The target was a helix-turn-helix transcriptional regulator from Pyramidobacter piscolens, or possibly one domain of it. Its site combined a helix, the turn after it and a nearby stretch toward the C-terminus. The binder was an antibody Fv.

Target sequence: MLEAKRVFSLRLRKARQAAGMTQRETAEALNMGVRHYQDLEAGRTLSSVGGIMSIADLFDLSTDYLLGRTNHI

Starting design: VH: QVQLQQSGAELVKPGASVKLSCTPSGFSITHHLMQWVKQRPEQGLEWIGRINPKVGVIKYDPKFQGKATITADTSSNTAYLQLSSLTSEDTAVYYCASVYWRGYDLKVLQYWGQGTTVTVSS VL: DIEMTQSPSSLGVSVGEKVTMSCKSSQNLLDDDDGIIYLAWYQQKPGQSPKLLIYWASTRASGVPDRFTGTGSGTDFTLTISSVKAEDLAVYYCQQGLGEPWTFGAGTKLELK

Folding the sequences together gives this model.
């Protein structure tokens, strides 16, 4: 569980940076508050299932990749 | 297989505008950051800015704010650079370049077009 | 803006010689968050567009021969060509990707004697 949370926050940050987006731009695209997004990226809070799916859709990544169940995109 | 095909050379007068195009083959622009670079012999390479065509986010070097407008059309798989109010300082070769962004953050110019020469002459 | 300084501006060498060239940045290019050094090298042959050689300071891009080696950390970086070939006649540019705008050095021109 802690491993998945750590992997998720890291892969979320890397996906955002790779897409060339700020945290604010990403929060806006995900329809969430900037503070809430920042907490997700820092690993301070867990994402909901719906949140994980929205993130996966935004960055065109699998939920398995985001959760660390695979290293394959 | 991967090729970024840029539009042809431009000879233009001061004060005019020009719109350059860049059309990749072998990938969708929605999977890349599409970027533009200016090259003058005495000034070297200058990064102008980039667009993420999937989400529409654009970033510019502040030095090119107001001079350059970067856009993309996902239906034609083409990125554009518009240069306005042209002066002799805008005479250069303009490259489009890209980097794949899904899952990796290389922060480089991975693929390059052949370049488009813009000559501004009075 | 992060300034990138390359030296020398030009270098004359013979085929088979080892060549090194320097790139210095005005600030450390290590991203503390991911531990990656965002320094790249490009080769531009006469009449051609630049080609990516090295990224992340030391990782060769696909198809780049083993004779090209990137080293360095912090603010000091080196591109080495272990045994120069005639086809290596080019200008070599370094680029930082740590901060936007991304910036380039002025280049090192490799000339064959």
């Amino acid at each position: 569980m802690l491993e998945a949370k750590r992997v998720f926050s890291l892969r979320l940050r890397k996906a955002r940076q790779a897409a060339g987006m700020t945290q604010r731009e990403t929060a806006e695209a995900l329809n969430m508050g900037v503070r809430h997004y920042q907490d997700l990226e820092a690993g301070r809070t867990l994402s909901s299932v719906g949140g994980i799916m929205s993130i996966a859709d935004l960055f065109d990544l699998s939920t398995d990749y985001l959760l660390g169940r695979t290293n394959h995109i | 297989q991967v090729q970024l095909q840029q539009s042809g050379a431009e000879l233009v007068k001061p004060g005019a505008s020009v719109k350059l195009s860049c059309t990749p083959s072998g990938f969708s622009i929605t999977h890349h950051l599409m970027q533009w670079v200016k090259q003058r012999p005495e000034q070297g390479l200058e990064w102008i800015g980039r667009i993420n065509p999937k989400v529409g986010v654009i970033k510019y070097d502040p030095k090119f704010q107001g001079k350059a407008t970067i856009t993309a059309d996902t239906s034609s798989n083409t990125a554009y650079l518009q240069l306005s109010s042209l002066t002799s300082e805008d005479t250069a070769v303009y490259y489009c370049a890209s980097v794949y962004w899904r899952g990796y953050d290389l922060k480089v110019l991975q693929y390059w077009g052949q370049g488009t020469t813009v000559t501004v002459s009075s | 803006d992060i300034e990138m300084t390359q030296s020398p501006s030009s270098l004359g060498v013979s085929v088979g010689e080892k060549v090194t060239m320097s790139c210095k940045s005005s600030q450390n290019l290590l991203d503390d968050d991911d531990g990656i050094i965002y320094l790249a090298w490009y080769q531009q042959k006469p009449g051609q567009s630049p080609k990516l050689l090295i990224y992340w300071a030391s990782t060769r891009a696909s198809g780049v021969p083993d004779r090209f080696t990137g080293t360095g950390s912090g603010t000091d970086f080196t591109l080495t060509i272990s045994s120069v070939k005639a086809e290596d006649l080019a200008v070599y540019y370094c680029q930082q990707g740590l901060g936007e705008p991304w910036t380039f050095g002025a280049g090192t021109k490799l000339e064959l004697k």

Residues are numbered sequentially along each chain, and binder residues are marked VH or VL. At the start, VH covered the target's small A18, A19 and G20 and reached M21, E25, D57 through D60, and I73, while VL faced the basic R13 and K14. Nothing here was measured: the structures and effects on binding were all computed, and are at best reasonable guesses.

Each step made one or two replacements in the baseline, the best design up to that point.

## Step 1: VH N52T + VH K59N

The VH N52T + VH K59N variant was predicted to bind far more weakly than the starting design. In CDR-H2, VH N52 had hydrogen-bonded to the backbone of target A19, while VH K59 only grazed G20 and T22. The variant could not be placed reliably on the target. Threonine may have been too short to keep the hydrogen bond, but neither replacement was tested alone. Both were dropped.

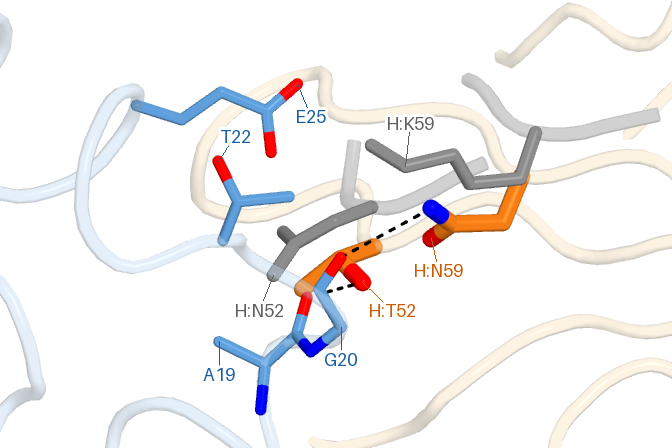
VH N52T + VH K59N near target A19, G20, T22 and E25, with old side chains gray, new ones orange and target residues blue. The close-ups each come from a single predicted structure, whose polar contacts are dashed; a bond that most other predictions lack is treated as absent in the text.

## Step 2: VL L30V

For VL L30V, the prediction was better binding, and it became the baseline. Neither leucine nor valine at this CDR-L1 position made lasting contact with the target. Elsewhere, VH K54 gained packing against target L58. The smaller, branched side chain may have adjusted the loop, though the contacts did not clearly explain the gain.

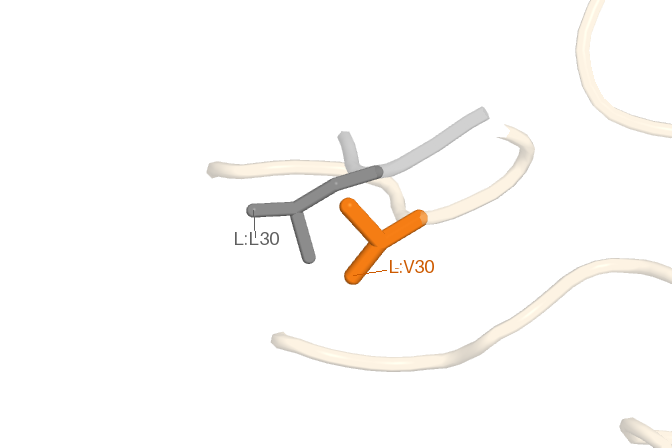
VL L30V, with no target residue close enough to be drawn.

## Step 3: VH R50V + VH W101L

VH R50V + VH W101L appeared to impair modelled binding severely and was discarded. VH R50 had rested against target G20 and hydrogen-bonded to its backbone. VH W101, in CDR-H3, had covered target A18, A19 and F59. No dependable complex emerged for the variant. Leucine plausibly could not span that nonpolar patch as the broad indole ring had, although the two losses could not be separated.

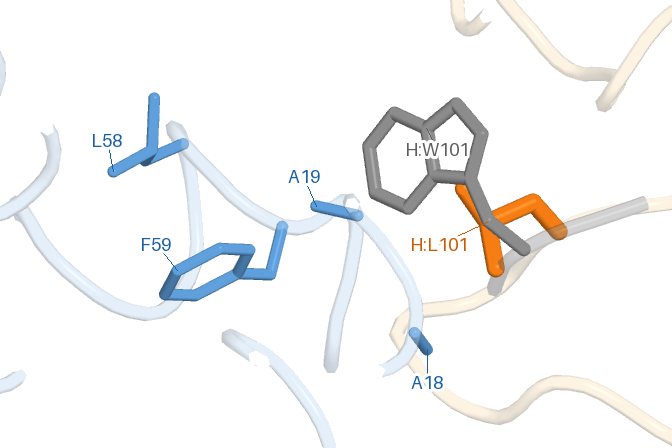
VH W101L beside target A18, A19, L58 and F59.

## Step 4: VH L33Y + VL D33N

The VH L33Y + VL D33N variant was expected to bind much more weakly than the baseline, which stayed in place. VH L33, in CDR-H1, had sat against target A19 and G20, whereas VL D33 only brushed R13. The variant's position on the target was uncertain. A bulky tyrosine might have crowded the end of the target helix, but the VL replacement could also have contributed.

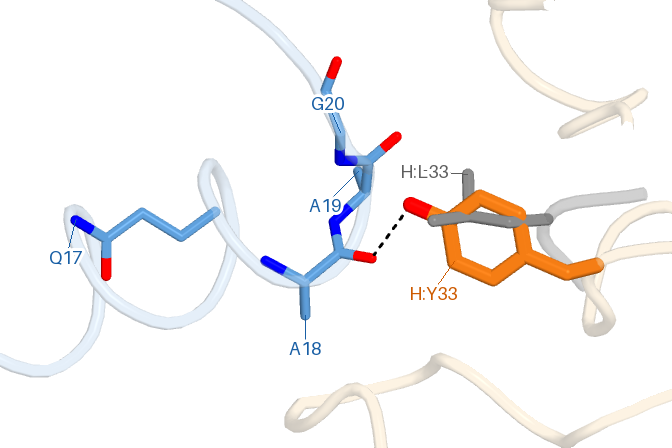
VH L33Y beside target Q17, A18, A19 and G20.

## Step 5: VL D33V

With VL D33V, the computed result was stronger binding, and the replacement was kept. Where aspartate had hardly reached target R13, valine packed against it. Nearby VL D31 gained a salt bridge to R13, while VH K54 lost its packing with target L58.

Arginine has a hydrocarbon stem as well as a charged tip. The loop may now have served both, with a nonpolar side chain alongside an acidic one.

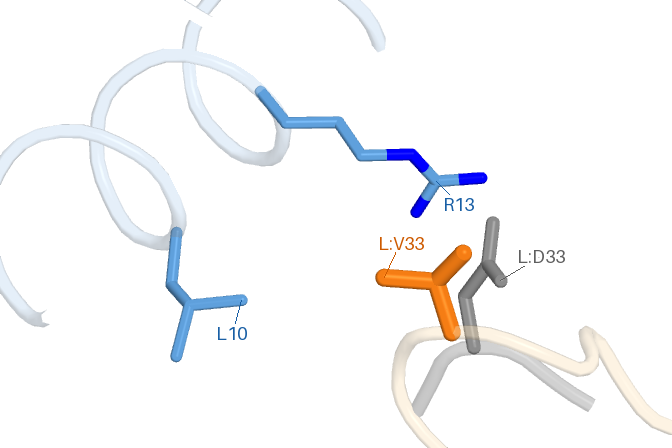
VL D33V beside target L10 and R13.

## Step 6: VH D105E + VL D34N

VH D105E + VL D34N appeared to weaken predicted binding greatly and was not kept. Glutamate at VH 105 lay against target Q17 and A18, as aspartate had. VL D34 had skimmed target R13 and Q17, and asparagine skimmed only R13. VH K54 regained packing with target L58. These modest contact changes did not explain so large a loss.

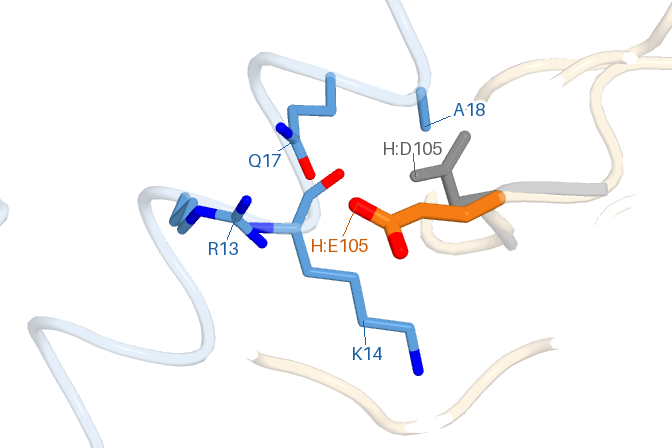
VH D105E near target R13, K14, Q17 and A18.

## Step 7: VH R50T + VH Y104L

The VH R50T + VH Y104L variant was predicted to bind more strongly, and both replacements joined the baseline. Threonine at VH 50 gave up arginine's hydrogen bond to the backbone of target G20, but VH K59 now supplied one. At VH 104, leucine only grazed target A18, as tyrosine had. VH K54 exchanged its hydrogen bond to the backbone of target L58 for packing against that residue.

Neither replacement could be credited alone. Still, VH R50 was dispensable here, which suggested that losing the tryptophan had mattered in step 3.

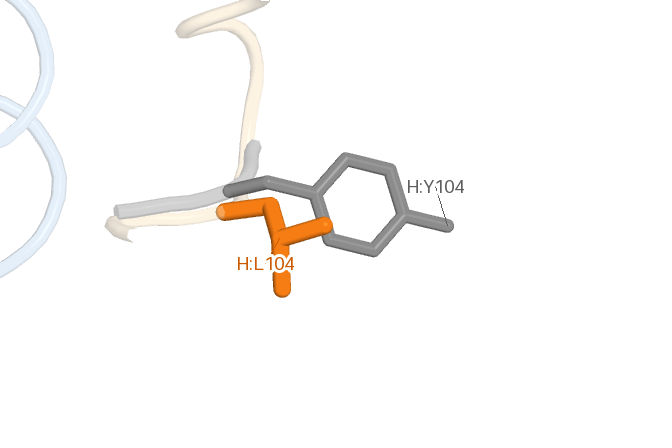
VH Y104L, with no target residue near enough to appear.

## Step 8: VH L33R

For VH L33R, the forecast was far worse binding, so leucine stayed. It had packed against target A19, and with arginine no trustworthy arrangement of the complex was found. Alanine's methyl group offers nothing to balance a charge, so a long, charged side chain was probably a poor partner.

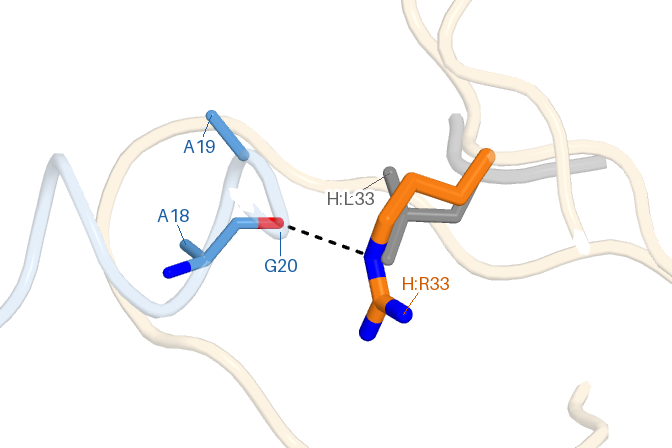
VH L33R beside target A18, A19 and G20.

## Step 9: VH V55Y + VH R102H

VH V55Y + VH R102H appeared to reduce computed binding sharply and was set aside. VH V55 had made hydrophobic contact with target M21. VH R102 had lain against target D60 and I73, holding D60 through both a salt bridge and a backbone hydrogen bond. The variant had no well-defined binding position. Histidine is shorter than arginine and mostly uncharged, while tyrosine is much bulkier than valine, so either could have been responsible.

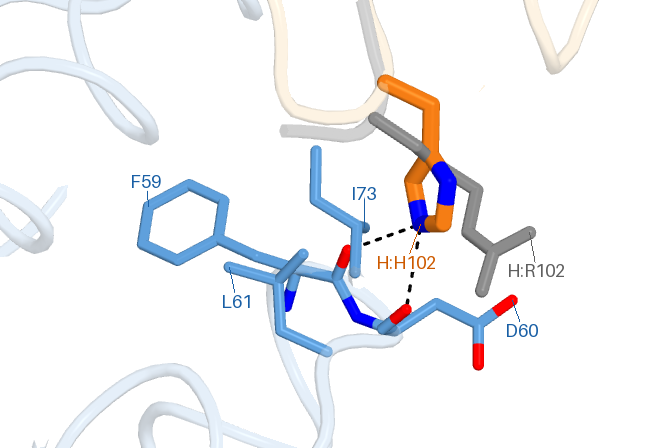
VH R102H beside target F59, D60, L61 and I73.

## Step 10: VL D34G

The VL D34G variant was expected to bind on par with the baseline and was not adopted. In this baseline, VL D34 packed against target K14 and formed a salt bridge with it. Glycine lost both interactions and merely brushed R13. The bridge may have been worth little, as often happens when water competes for the charges.

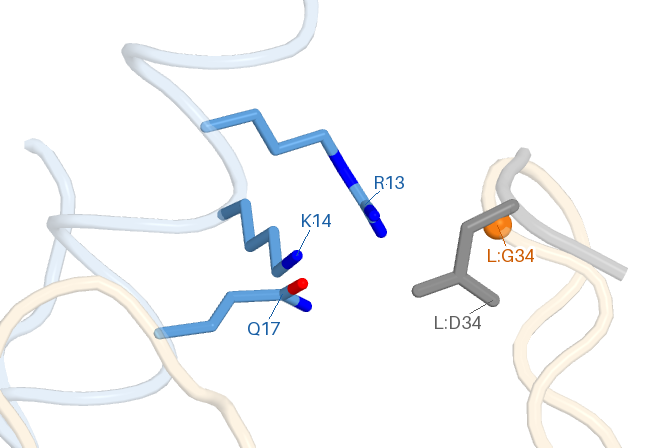
VL D34G near target R13, K14 and Q17.

## Step 11: VH K107G

With VH K107G, the modelled result was worse binding, and lysine was retained. This CDR-H3 residue had touched target Q17 only lightly, and glycine made no persistent contact. Elsewhere, VH K54 gained a hydrogen bond to the backbone of target L58, and VH L104 gained packing with I73. The contacts did not account for the decline, though glycine may have made the loop too flexible.

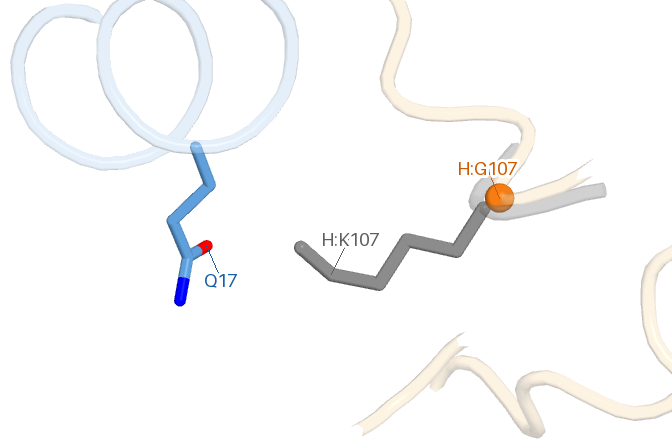
VH K107G near target Q17.

## Step 12: VL D34E

VL D34E appeared to leave predicted binding about the same, and the baseline stood. Glutamate kept the negative charge but lost the salt bridge to target K14, making only glancing contact with L10, R13 and K14. As with glycine, the result suggested that this bridge was not essential.

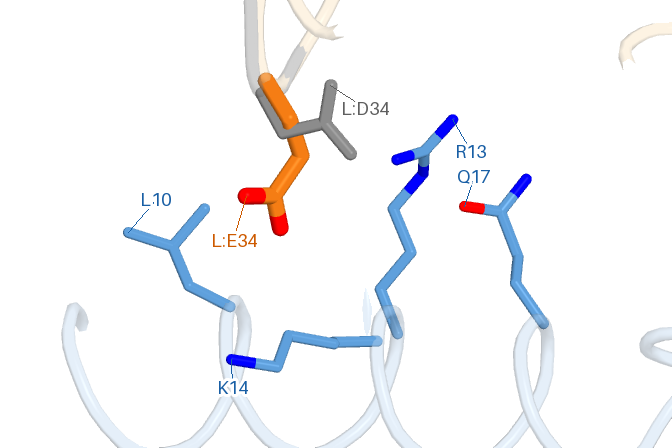
VL D34E near target L10, R13, K14 and Q17.

## Step 13: VH L33Q

The VH L33Q variant was computed to bind far more weakly than the baseline and was dropped. Glutamine traded leucine's packing against target A19 for a hydrogen bond to the backbone of A18, and VH K54 lost its packing with target L58. A polar group must shed water to enter an interface, and the new bond presumably did not repay that cost and the lost nonpolar fit.

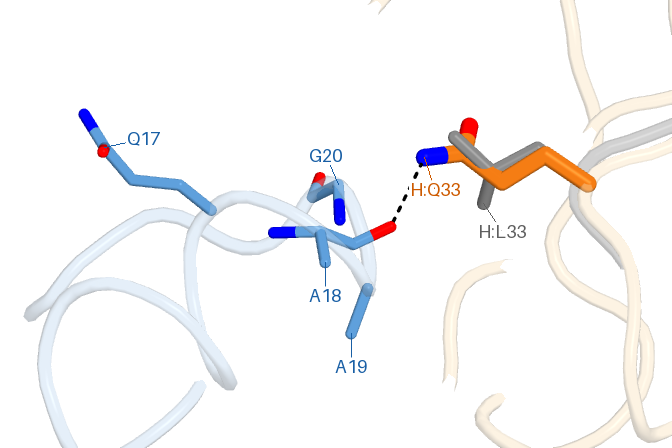
VH L33Q beside target Q17, A18, A19 and G20.

## Step 14: VH L33G

For VH L33G, the prediction was much poorer binding, leaving the baseline unchanged. Glycine removed the side chain that had met target A19, and the complex could not be modelled with confidence. Crowding could not explain this loss. Taken with the arginine and glutamine results, it suggested a need for both leucine's size and its nonpolar character.

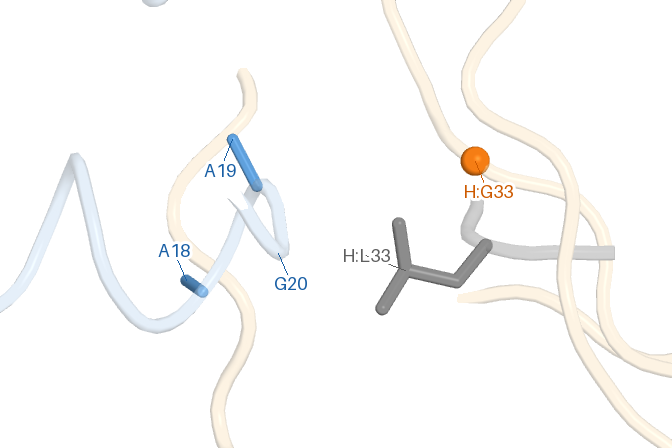
VH L33G beside target A18, A19 and G20.

## Step 15: VL D34K

VL D34K appeared to impair modelled binding and was not carried forward. In place of the salt bridge to target K14, lysine put a positive charge close to R13. It also hydrogen-bonded to target Q17, and the backbone of VH G103 gained a hydrogen bond to K14. Since glycine and glutamate had been tolerated here, repulsion was a likelier cause than the missing bridge.

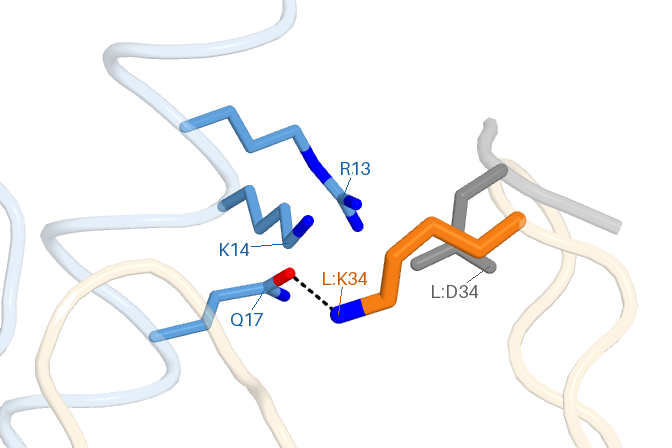
VL D34K near target R13, K14 and Q17.

## Step 16: VH D105H

The VH D105H variant was predicted to bind far more weakly, so aspartate remained. It had nestled against target K14, Q17 and A18. Histidine kept K14 and A18 but lost Q17, while VH K54 gained a hydrogen bond to the backbone of target L58. The larger ring may have fitted the helix poorly, and removing a negative charge beside K14 may have added to the cost.

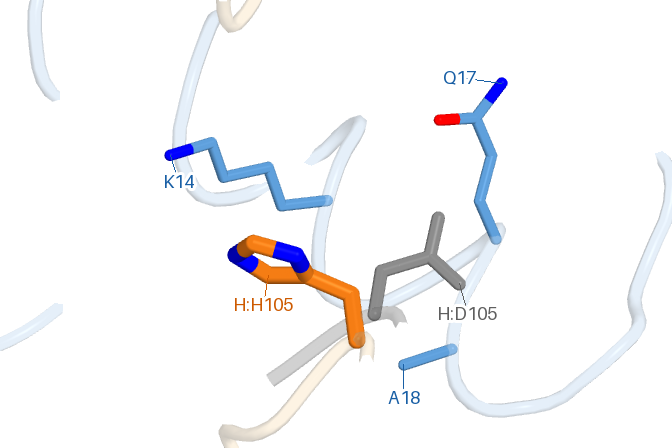
VH D105H beside target K14, Q17 and A18.

## Step 17: VH D105E

With VH D105E alone, the computed result was far worse binding, and it was rejected. Aspartate's packing against target K14, Q17 and A18 shrank to a faint touch on A18. Because the charge was unchanged, side-chain length seemed to matter, in keeping with the histidine result. This replacement might also have explained step 6, although glutamate had kept its packing in that earlier background.

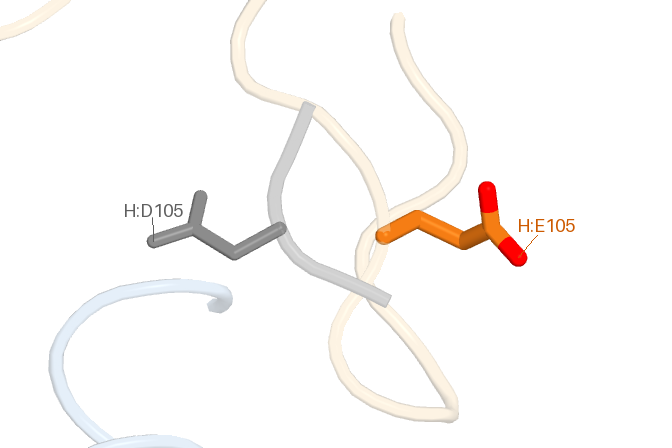
VH D105E, with the old binder laid onto the new pose and no target residue close enough to be drawn.

## The resulting design

The best design was the baseline set in step 7, carrying VH R50T + VH Y104L + VL L30V + VL D33V. It was predicted to bind far better than the start, and its interface was modelled with confidence.

Final design: VH: QVQLQQSGAELVKPGASVKLSCTPSGFSITHHLMQWVKQRPEQGLEWIGTINPKVGVIKYDPKFQGKATITADTSSNTAYLQLSSLTSEDTAVYYCASVYWRGLDLKVLQYWGQGTTVTVSS VL: DIEMTQSPSSLGVSVGEKVTMSCKSSQNLVDDVDGIIYLAWYQQKPGQSPKLLIYWASTRASGVPDRFTGTGSGTDFTLTISSVKAEDLAVYYCQQGLGEPWTFGAGTKLELK

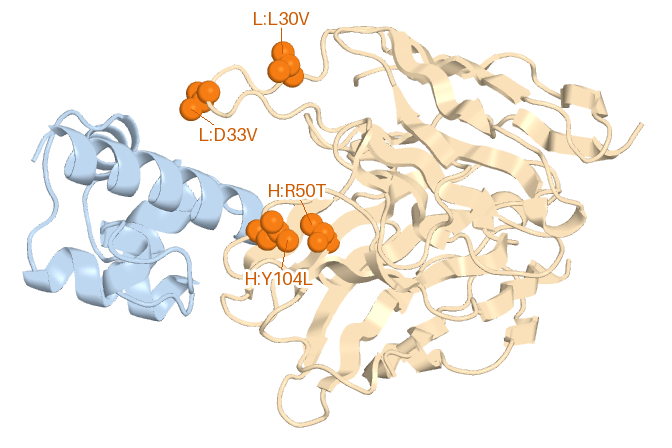
The whole final complex, with the target pale blue, the binder pale orange and side chains that differ from the start as orange spheres.

## What the predictions favored

At the center of the site, the predictions favored close nonpolar cover for target A18, A19 and F59, provided by VH L33 and VH W101, with a short aspartate at VH 105 against K14, Q17 and A18. The evidence was firmest for VH 33 and VH 105, where single replacements caused large predicted losses.

Around that center, the favored design offered hydrogen bonds to the target backbone: VH N52 to A19, VH K59 to G20 and VH K54 to D57. VH V55 and VH V57 covered target M21, VH K59 paired with E25, and VH R102 and VH H31 held D60. Like VH W101, these positions were changed only in pairs or not at all, so their individual importance was less certain.

At the basic edge, the predictions favored valine at VL 33 beside acidic VL D31, both engaging target R13, with valine at VL 30 away from the interface. VL Y38 hydrogen-bonded to target K14, and VL 34 accepted either acid or glycine.

They disfavored a positive charge at VL 34, a polar, charged or absent side chain at VH 33, a larger one at VH 105 even with the same charge, and glycine at VH 107.